# Antibody Fv substitutions against cytochrome b5

The antibody Fv covered a patch near the N-terminus of cytochrome b5 from Saprospira grandis. This surface consisted of a short helix, with polar side chains beside a small hydrophobic spot, the highly charged loop that followed it, and a neighbouring loop bearing a tryptophan. All structures and outcomes here came from a structural model and, though plausible, have not been checked by experiment.

Target sequence: MEELPLFSRSQLALRNGQDREEIWVAYQGLIYELNGSRLWRNGQHYGQWAGQDLTAELDQKAPHSAEHLKRFKLVGQLRL

Starting Fv: VH: QVQLVESGGGVVQPGGSLRLSCAASGFDFGIVAMHWVRQVPGKGLEWVAIIFSILNLAYYADSVQGRFTISRDNSKKTLFLRMNSLRAEDTAVYYCAKSGVFLVDGPYWGQGTLVTVSS VL: DIQMTQSPSTLSASVGDRVTITCRASQGIGNELAWYQQKPGKAPKLLIYKGSNLNSGVPSRFSGSGSGTEFTLTITSLQPEDFATYYCQQYFDLITFGQGTKVEIK

Structure prediction before any mutation:
């Protein structure tokens, strides 16, 4: 299987659309780049900030929204 | 345009405590991460801590973990560093700095405040 | 932690010389590296960001190159005001600095 770059939680946290231009969200260990998403403009979507692991939030509250993340560019994996 | 002014430095004994402040203006303080960086006089630069605003997170250098606490008051546009259990090796000029230091022209560092830990 | 190693630690040079300072990262940092100049008693001054971008007001004799793990700062014709200490700094993750390179008059 293809090797993906590993990123730390601090590297993810910096890419919140405000501290850096990149808008990244982690879901189930994978990091997606949401730049260009109208729903995630300026790094925020319905009160949630990018730069986070949103697995629990999406699995518990919005599992169909989690499938829409997979349409975005996969940039790496979140380091455990 | 961006201005950062540190204060609260001084002379303390080993084991003592001190609180540094950094007054910020000229940018949206409420949404950007802030850093503390220090420099022992005549030596190199050492990163100390970061605090995010939009995420509830802070990270620390190993050399200060458990002894220093970074905090912020967004309504007063002020960054803080509480330093406990101070040691001689904590003697340095302490600078605050804003995240994204390379996105806007001008100085992103304050002038620094000197902390001296000495008997 | 991403460790940054500069070489040399000290460099002796004459006005007009071409000087080269290298900075090595312990892991890949893309192009997220800055170079600073610092004179005694002053805060560091940003010279280069994103590995090769010259900051506003910095003379064109300064240039940066490299990506990944190896980066270079070059001064093509050293001037009297360029005798200072130079630091690299990664900002790919948190912040870490190289230990500095002091450029001294020969």
């Amino acid at each position: 299987m293809e090797e993906l770059p590993l990123f730390s939680r601090s590297q993810l946290a910096l890419r919140n659309g405000q501290d850096r231009e990149e808008i990244w969200v982690a879901y189930q260990g994978l990091i997606y780049e949401l730049n260009g998403s109208r729903l995630w403009r300026n790094g925020q979507h319905y009160g949630q900030w990018a730069g986070q692991d949103l697995t629990a939030e999406l699995d518990q509250k919005a599992p169909h929204s989690a499938e829409h993340l997979k349409r975005f560019k996969l940039v790496g994996q979140l380091r455990l | 345009q961006v201005q950062l002014v540190e204060s609260g430095g001084g002379v303390v004994q080993p084991g003592g405590s001190l609180r540094l402040s950094c007054a910020a203006s000229g940018f949206d303080f409420g949404i950007v991460a802030m850093h503390w960086v220090r420099q022992v006089p005549g030596k190199g630069l050492e990163w100390v801590a970061i605090i995010f605003s939009i995420l509830n997170l802070a990270y620390y250098a190993d050399s200060v973990q458990g002894r220093f606490t970074i905090s912020r008051d967004n309504s007063k546009k002020t960054l803080f560093l509480r330093m406990n259990s101070l040691r001689a090796e904590d003697t340095a000029v302490y600078y605050c700095a804003k995240s994204g230091v390379f996105l806007v022209d001008g100085p992103y560092w304050g002038q620094g405040t000197l902390v001296t830990v000495s008997s | 932690d991403i460790q940054m190693t500069q070489s040399p630690s000290t460099l002796s040079a004459s006005v007009g010389d071409r000087v080269t300072i290298t900075c090595r990262a312990s892991q890949g940092i893309g192009n997220e590296l800055a170079w600073y100049q610092q004179k005694p008693g002053k805060a560091p001054k940003l010279l280069i960001y994103k590995g090769s971008n010259l900051n506003s007001g910095v003379p064109s004799r300064f240039s940066g190159s490299g990506s990944g793990t190896e980066f270079t700062l070059t001064i093509t014709s050293l001037q009297p005001e360029d005798f200072a200490t130079y630091y690299c700094q990664q900002y790919f993750d948190l912040i870490t600095f190289g230990q500095g390179t002091k450029v001294e008059i020969k």

Binder residues carry HC (heavy chain) or LC (light chain), and unprefixed residues belong to the target. Numbering is sequential along each chain, not by an antibody scheme. Each candidate was made from and compared with the template, the best design up to that point.

1. HC I54→A shortened a CDR-H2 side chain that lay against N16, Q18 and W49. Predicted binding was about the same, and the starting design remained the template. Alanine kept only the W49 contact, suggesting that the extra reach of isoleucine added little.

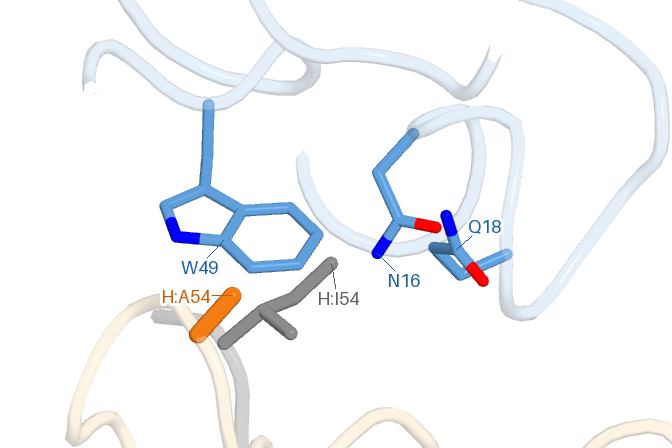
HC I54→A beside N16, Q18 and W49, with the old side chain gray, the new one orange and target residues blue. The close-ups each come from a single predicted structure, whose polar contacts are dashed; a bond that most other predictions lack is treated as absent in the text.

2. HC G100→S/LC D93→L changed a CDR-H3 glycine that grazed D19 and a CDR-L3 aspartate that hydrogen-bonded to S8 and S10 and rested on Q11. The candidate was predicted to bind worse and was dropped. It could not be placed reliably on the target. Leucine cannot hydrogen-bond to the serine hydroxyls, a plausible cause, although neither substitution was tested alone.

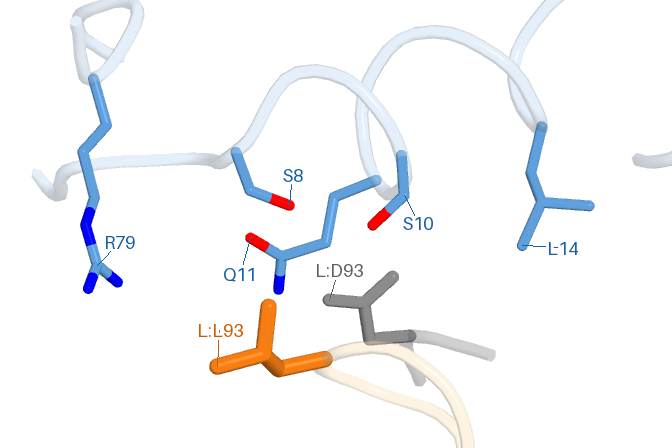
LC D93→L with S8, S10, Q11, L14 and R79.

3. HC I31→D/LC D93→N altered a CDR-H1 residue at the fringe of Q18 and D19, along with the same serine-binding aspartate. Together they were predicted to impair binding and were not kept. LC N93 held S10 and Q11 but lost S8, and HC L55 left A13, while HC S53 gained hydrogen bonds to Q18 and D19. A new carboxylate near the acidic D19 may have been unfavorable, but its effect was not isolated.

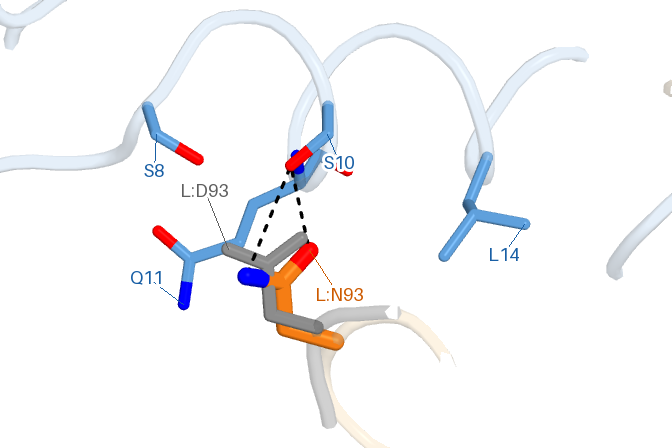
LC D93→N with S8, S10, Q11 and L14.

4. HC L55→H replaced a CDR-H2 leucine lying against A13, G51 and Q52. Predicted binding hardly moved, so the template stayed. Histidine preserved those contacts and added a hydrogen bond to the A50 backbone, which perhaps only repaid the cost of burying a polar ring.

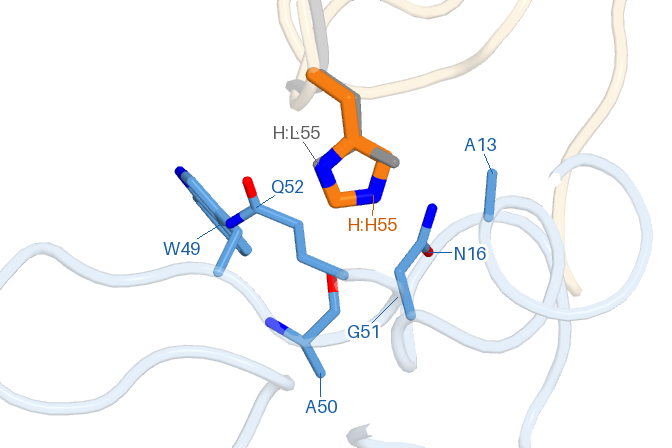
HC L55→H among A13, A50, G51 and Q52.

5. HC Y59→F/HC F102→T removed the hydroxyl from a CDR-H2 ring resting on S10 and shrank a CDR-H3 residue with no stable target contact. This candidate was predicted to bind better and became the template. HC F59 still met S10, and HC T102 now touched E21. A small polar residue may have suited the charged loop better than phenylalanine, though either substitution could have supplied the gain.

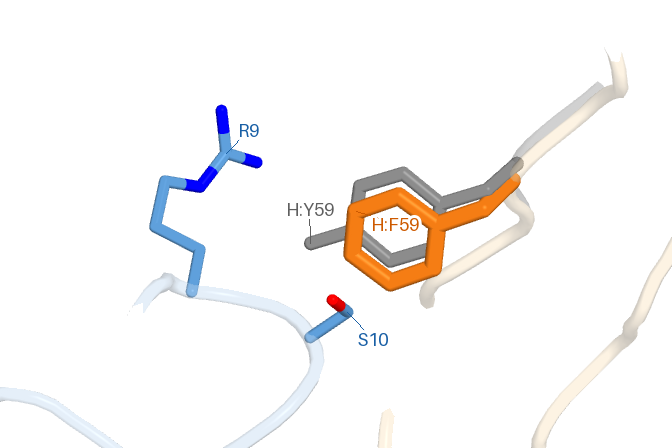
HC Y59→F next to R9 and S10.

6. HC A33→D put a carboxylate on a CDR-H1 residue whose backbone hydrogen-bonded to D19. It was predicted to impair binding severely and was discarded. No dependable complex emerged. The likely problem was a larger, negative side chain forced against the negative D19.

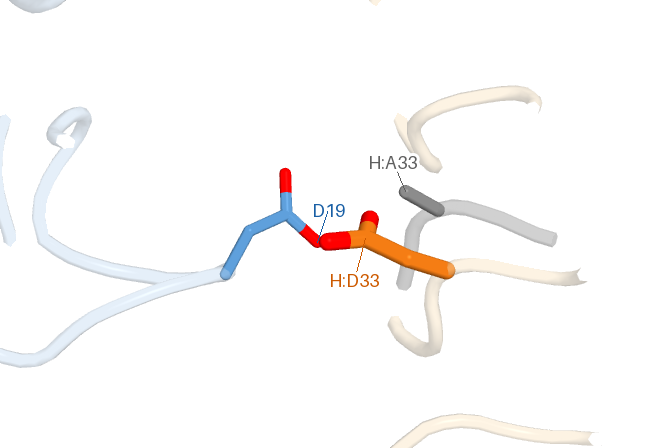
HC A33→D near D19, overlaid on the template's pose.

7. HC G30→N added a side chain at a CDR-H1 position that had no lasting contact with the target. The candidate was predicted to bind about as well as the template, which was retained. Asparagine found no stable partner either, consistent with a position outside the interface.

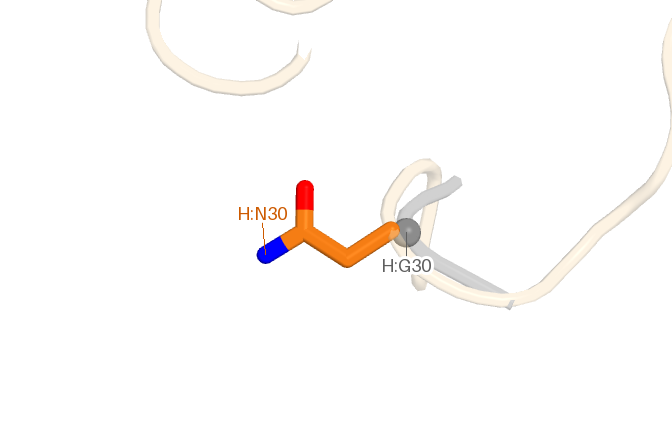
HC G30→N, with no target residue close enough to show.

8. HC I50→K/LC F92→Y changed a residue just within reach of L14 and a CDR-L3 phenylalanine that leaned on Q11 and hydrogen-bonded through its backbone to R15. The pair was predicted to bind worse and was set aside. LC Y92 made a backbone hydrogen bond to Q11 instead. Hydrogen bonds from LC Y91 to R20 and LC D93 to S10 disappeared, although LC D93 gained a salt bridge to R79. Either a charge near the hydrophobic L14 or the rearranged CDR-L3 contacts could have been responsible.

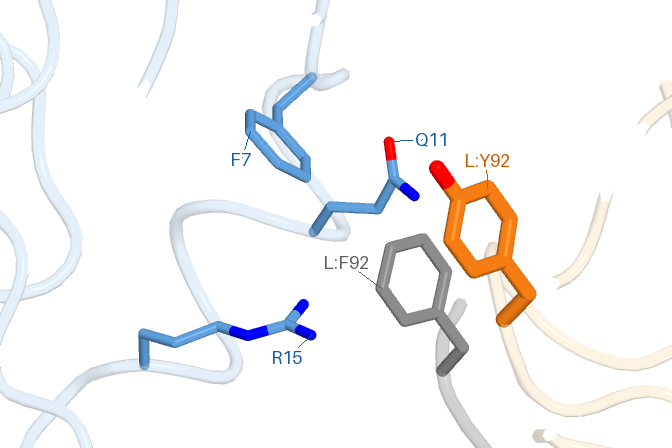
LC F92→Y with F7, Q11 and R15.

9. HC V101→F enlarged a CDR-H3 residue that sat against Q18. Predicted binding was essentially unchanged, and valine was kept. The new ring made no persistent contact, while LC F92 came to rest on R15, possibly offsetting the loss.

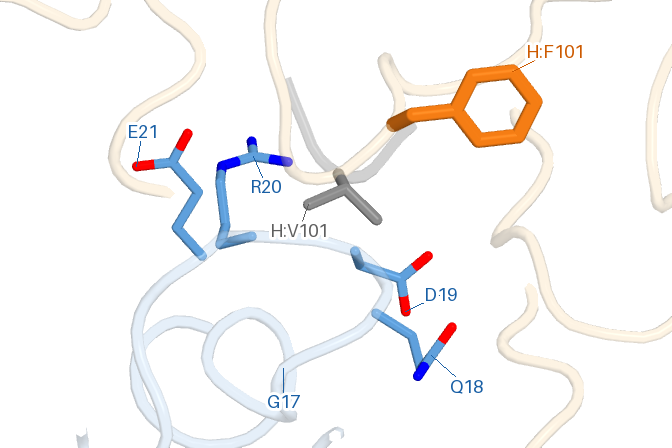
HC V101→F beside the target loop from G17 to E21.

10. LC D93→S replaced the aspartate that, in this template, hydrogen-bonded to S10 and touched Q11. It was predicted to neither improve nor impair binding and was not adopted. Serine stayed against Q11 and hydrogen-bonded to it, suggesting that a small polar residue could serve here without a charge.

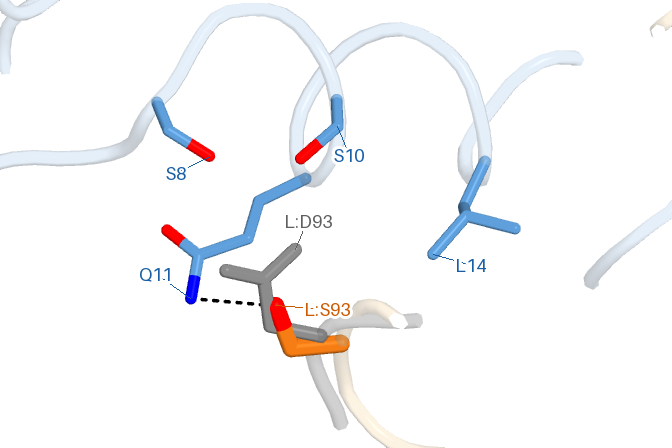
LC D93→S with S8, S10, Q11 and L14.

11. HC L103→D/HC P107→A changed two CDR-H3 residues, neither in regular contact with the target. The combination was predicted to improve binding and became the template. The new residues also lacked stable contacts, but HC D105 gained a salt bridge to R20 and HC V101 settled against that arginine, while HC F52 lost contact with D19. The benefit was probably indirect, through loop shape or charge, and could not be assigned to either substitution.

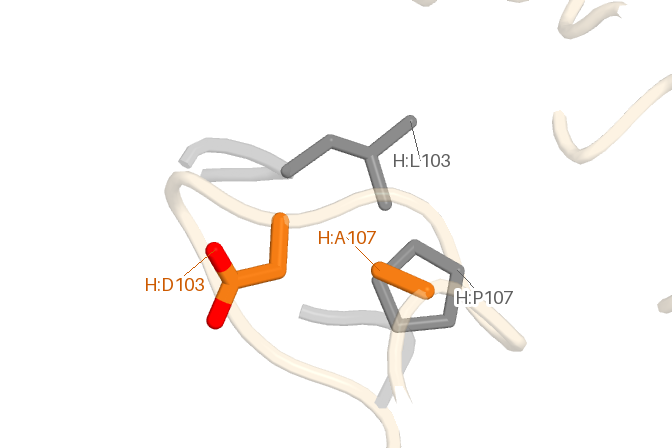
HC L103→D/HC P107→A, with no target residue close enough to show.

12. HC L55→V/HC G100→L trimmed a leucine touching A13 and Q52 and enlarged the glycine bordering Q18 and D19. Binding was predicted to be similar, leaving the template in place. The Fv shifted, with HC V55 meeting A13, G51 and Q52 and HC L100 holding no contact. HC V101 gave up its backbone bond to Q18 and its packing against R20 and E21 for contact with L14 and a backbone bond to R20. These exchanges seemingly balanced out.

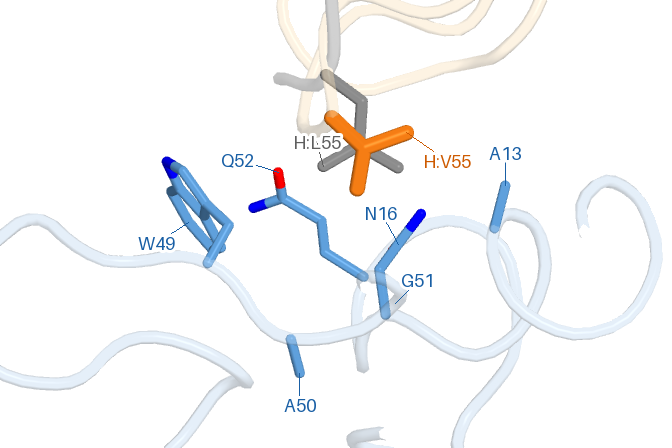
HC L55→V among A13, W49, G51 and Q52.

13. HC F52→Y added a hydroxyl to the CDR-H2 ring covering A13 and L14. Predicted to bind better, this candidate became the template. Tyrosine kept the hydrophobic contacts, reached D19 and hydrogen-bonded to the S10 backbone. The Fv moved so that HC S53 bonded to Q18 and D19, while HC V101 released Q18 and R20 and HC L55 left Q52. The hydroxyl probably anchored the ring to the helix without sacrificing its packing.

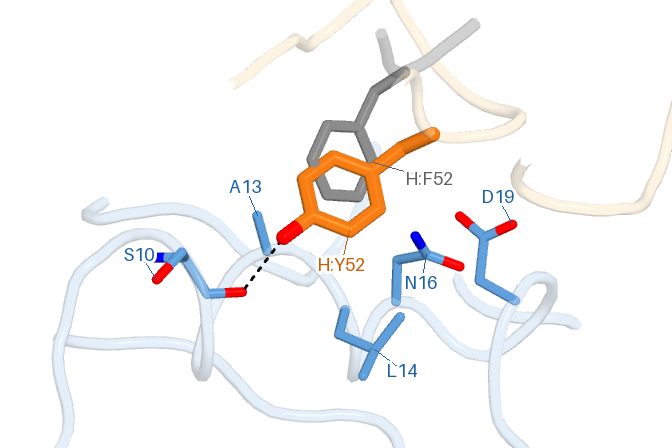
HC F52→Y with S10, A13, L14, N16 and D19.

14. HC I54→A/HC T102→N changed an isoleucine lying on N16 and W49 and a threonine that by then had no stable contact. Predicted binding stayed level, and the template was unchanged. Alanine kept both neighbours and made a backbone hydrogen bond to D19, while asparagine touched E21 and bonded to its backbone. HC Y52 lost contact with D19, which may have offset these additions.

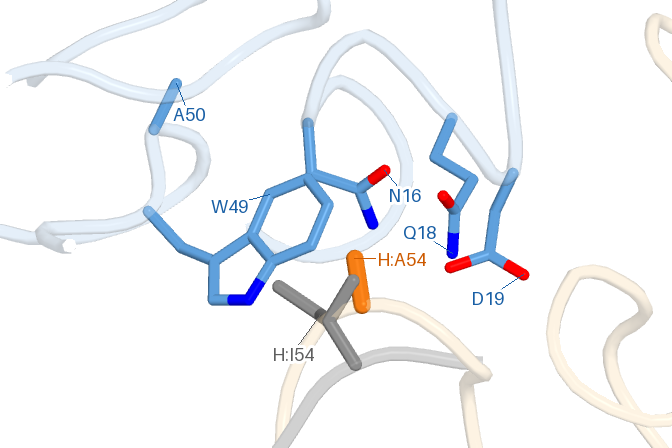
HC I54→A with N16, Q18, D19, W49 and A50.

15. HC L57→V shortened a CDR-H2 leucine that only brushed A13. The substitution was predicted to impair binding and was rejected. Valine skimmed R9 and A13, HC I54 gained contact with Q18, and HC F59 reached A13. These contacts did not explain the decline.

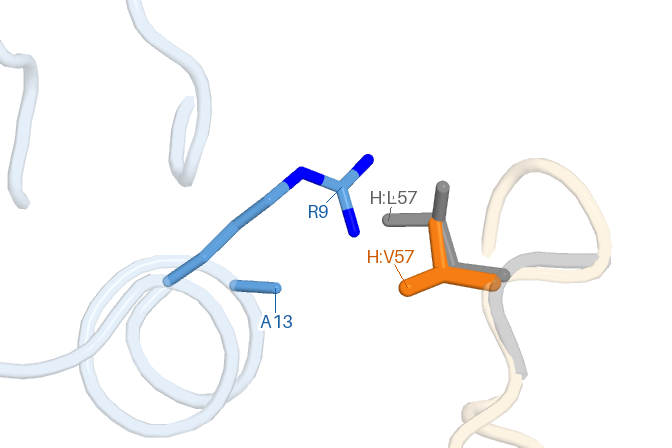
HC L57→V near R9 and A13.

16. HC T102→N/LC D93→N replaced the unengaged threonine and the aspartate, which now bonded to S8 and S10, touched Q11 and formed a salt bridge with R79. The candidate was predicted to bind comparably and did not displace the template. HC N102 grazed D19, and LC N93 kept everything except the salt bridge. The charge again seemed dispensable, hinting that HC I31→D had been the liability in candidate 3, though the templates differed.

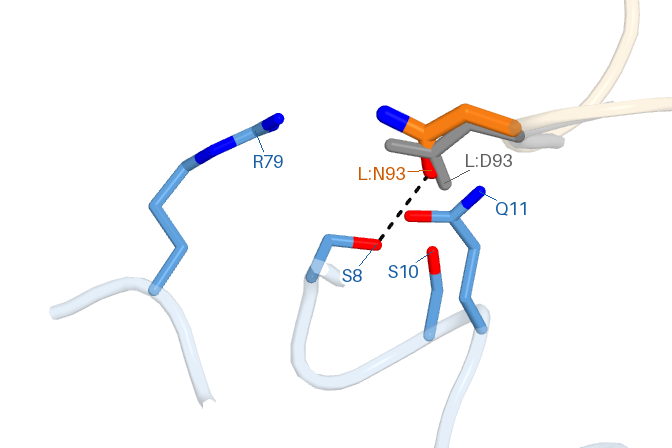
LC D93→N with S8, S10, Q11 and R79.

17. HC Y52→K exchanged the ring that contacted A13, L14, D19 and the S10 backbone for a flexible, positive side chain. The candidate was predicted to bind far worse, so tyrosine stayed. No reliable binding arrangement was found. Lysine presumably could not replace the broad surface that both aromatic residues had laid over A13 and L14.

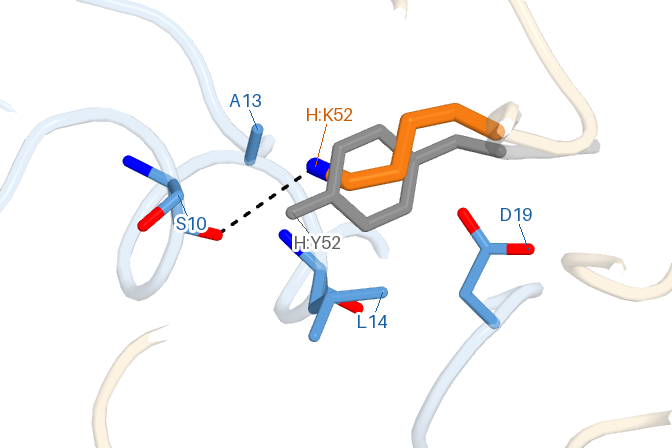
HC Y52→K with S10, A13, L14 and D19.

The best design was candidate 13, carrying HC F52→Y/HC Y59→F/HC F102→T/HC L103→D/HC P107→A. It was predicted to bind far better than the starting Fv, with moderate confidence in its modelled interface.

Final Fv: VH: QVQLVESGGGVVQPGGSLRLSCAASGFDFGIVAMHWVRQVPGKGLEWVAIIYSILNLAFYADSVQGRFTISRDNSKKTLFLRMNSLRAEDTAVYYCAKSGVTDVDGAYWGQGTLVTVSS VL: DIQMTQSPSTLSASVGDRVTITCRASQGIGNELAWYQQKPGKAPKLLIYKGSNLNSGVPSRFSGSGSGTEFTLTITSLQPEDFATYYCQQYFDLITFGQGTKVEIK

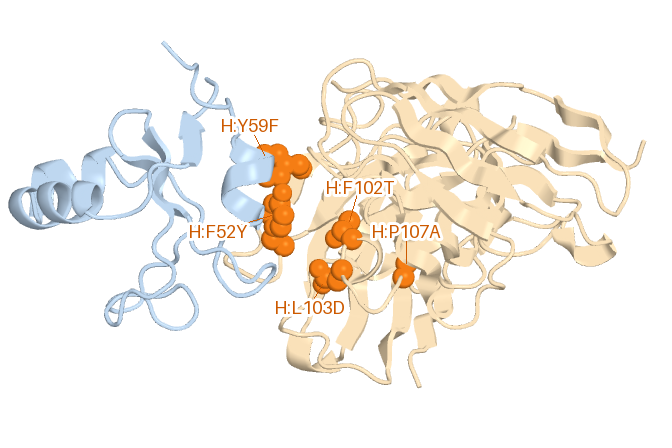
The final complex, with the target pale blue, the binder pale orange and side chains that differ from the start as orange spheres.

Overall, the predictions favored an aromatic residue at HC 52 over A13 and L14, preferably tyrosine, which also bonded to the S10 backbone. Nearby, the small HC A33 and HC S53 hydrogen-bonded to D19, HC F59 and LC L94 lay against S10, and the acidic LC E32 paired with R20. LC 93 appeared to need a small hydrogen-bonding side chain for S8, S10 or Q11, with or without charge. In CDR-H3, threonine at HC 102, aspartate at HC 103 and alanine at HC 107 were favored, but only as parts of paired substitutions. HC 30, 54, 55 and 101 tolerated the replacements tried.

The predictions argued most strongly against aspartate at HC 33 and lysine at HC 52, and also against valine at HC 57. Aspartate at HC 31, lysine at HC 50 and leucine at LC 93 were suspect, though each was seen only alongside another substitution.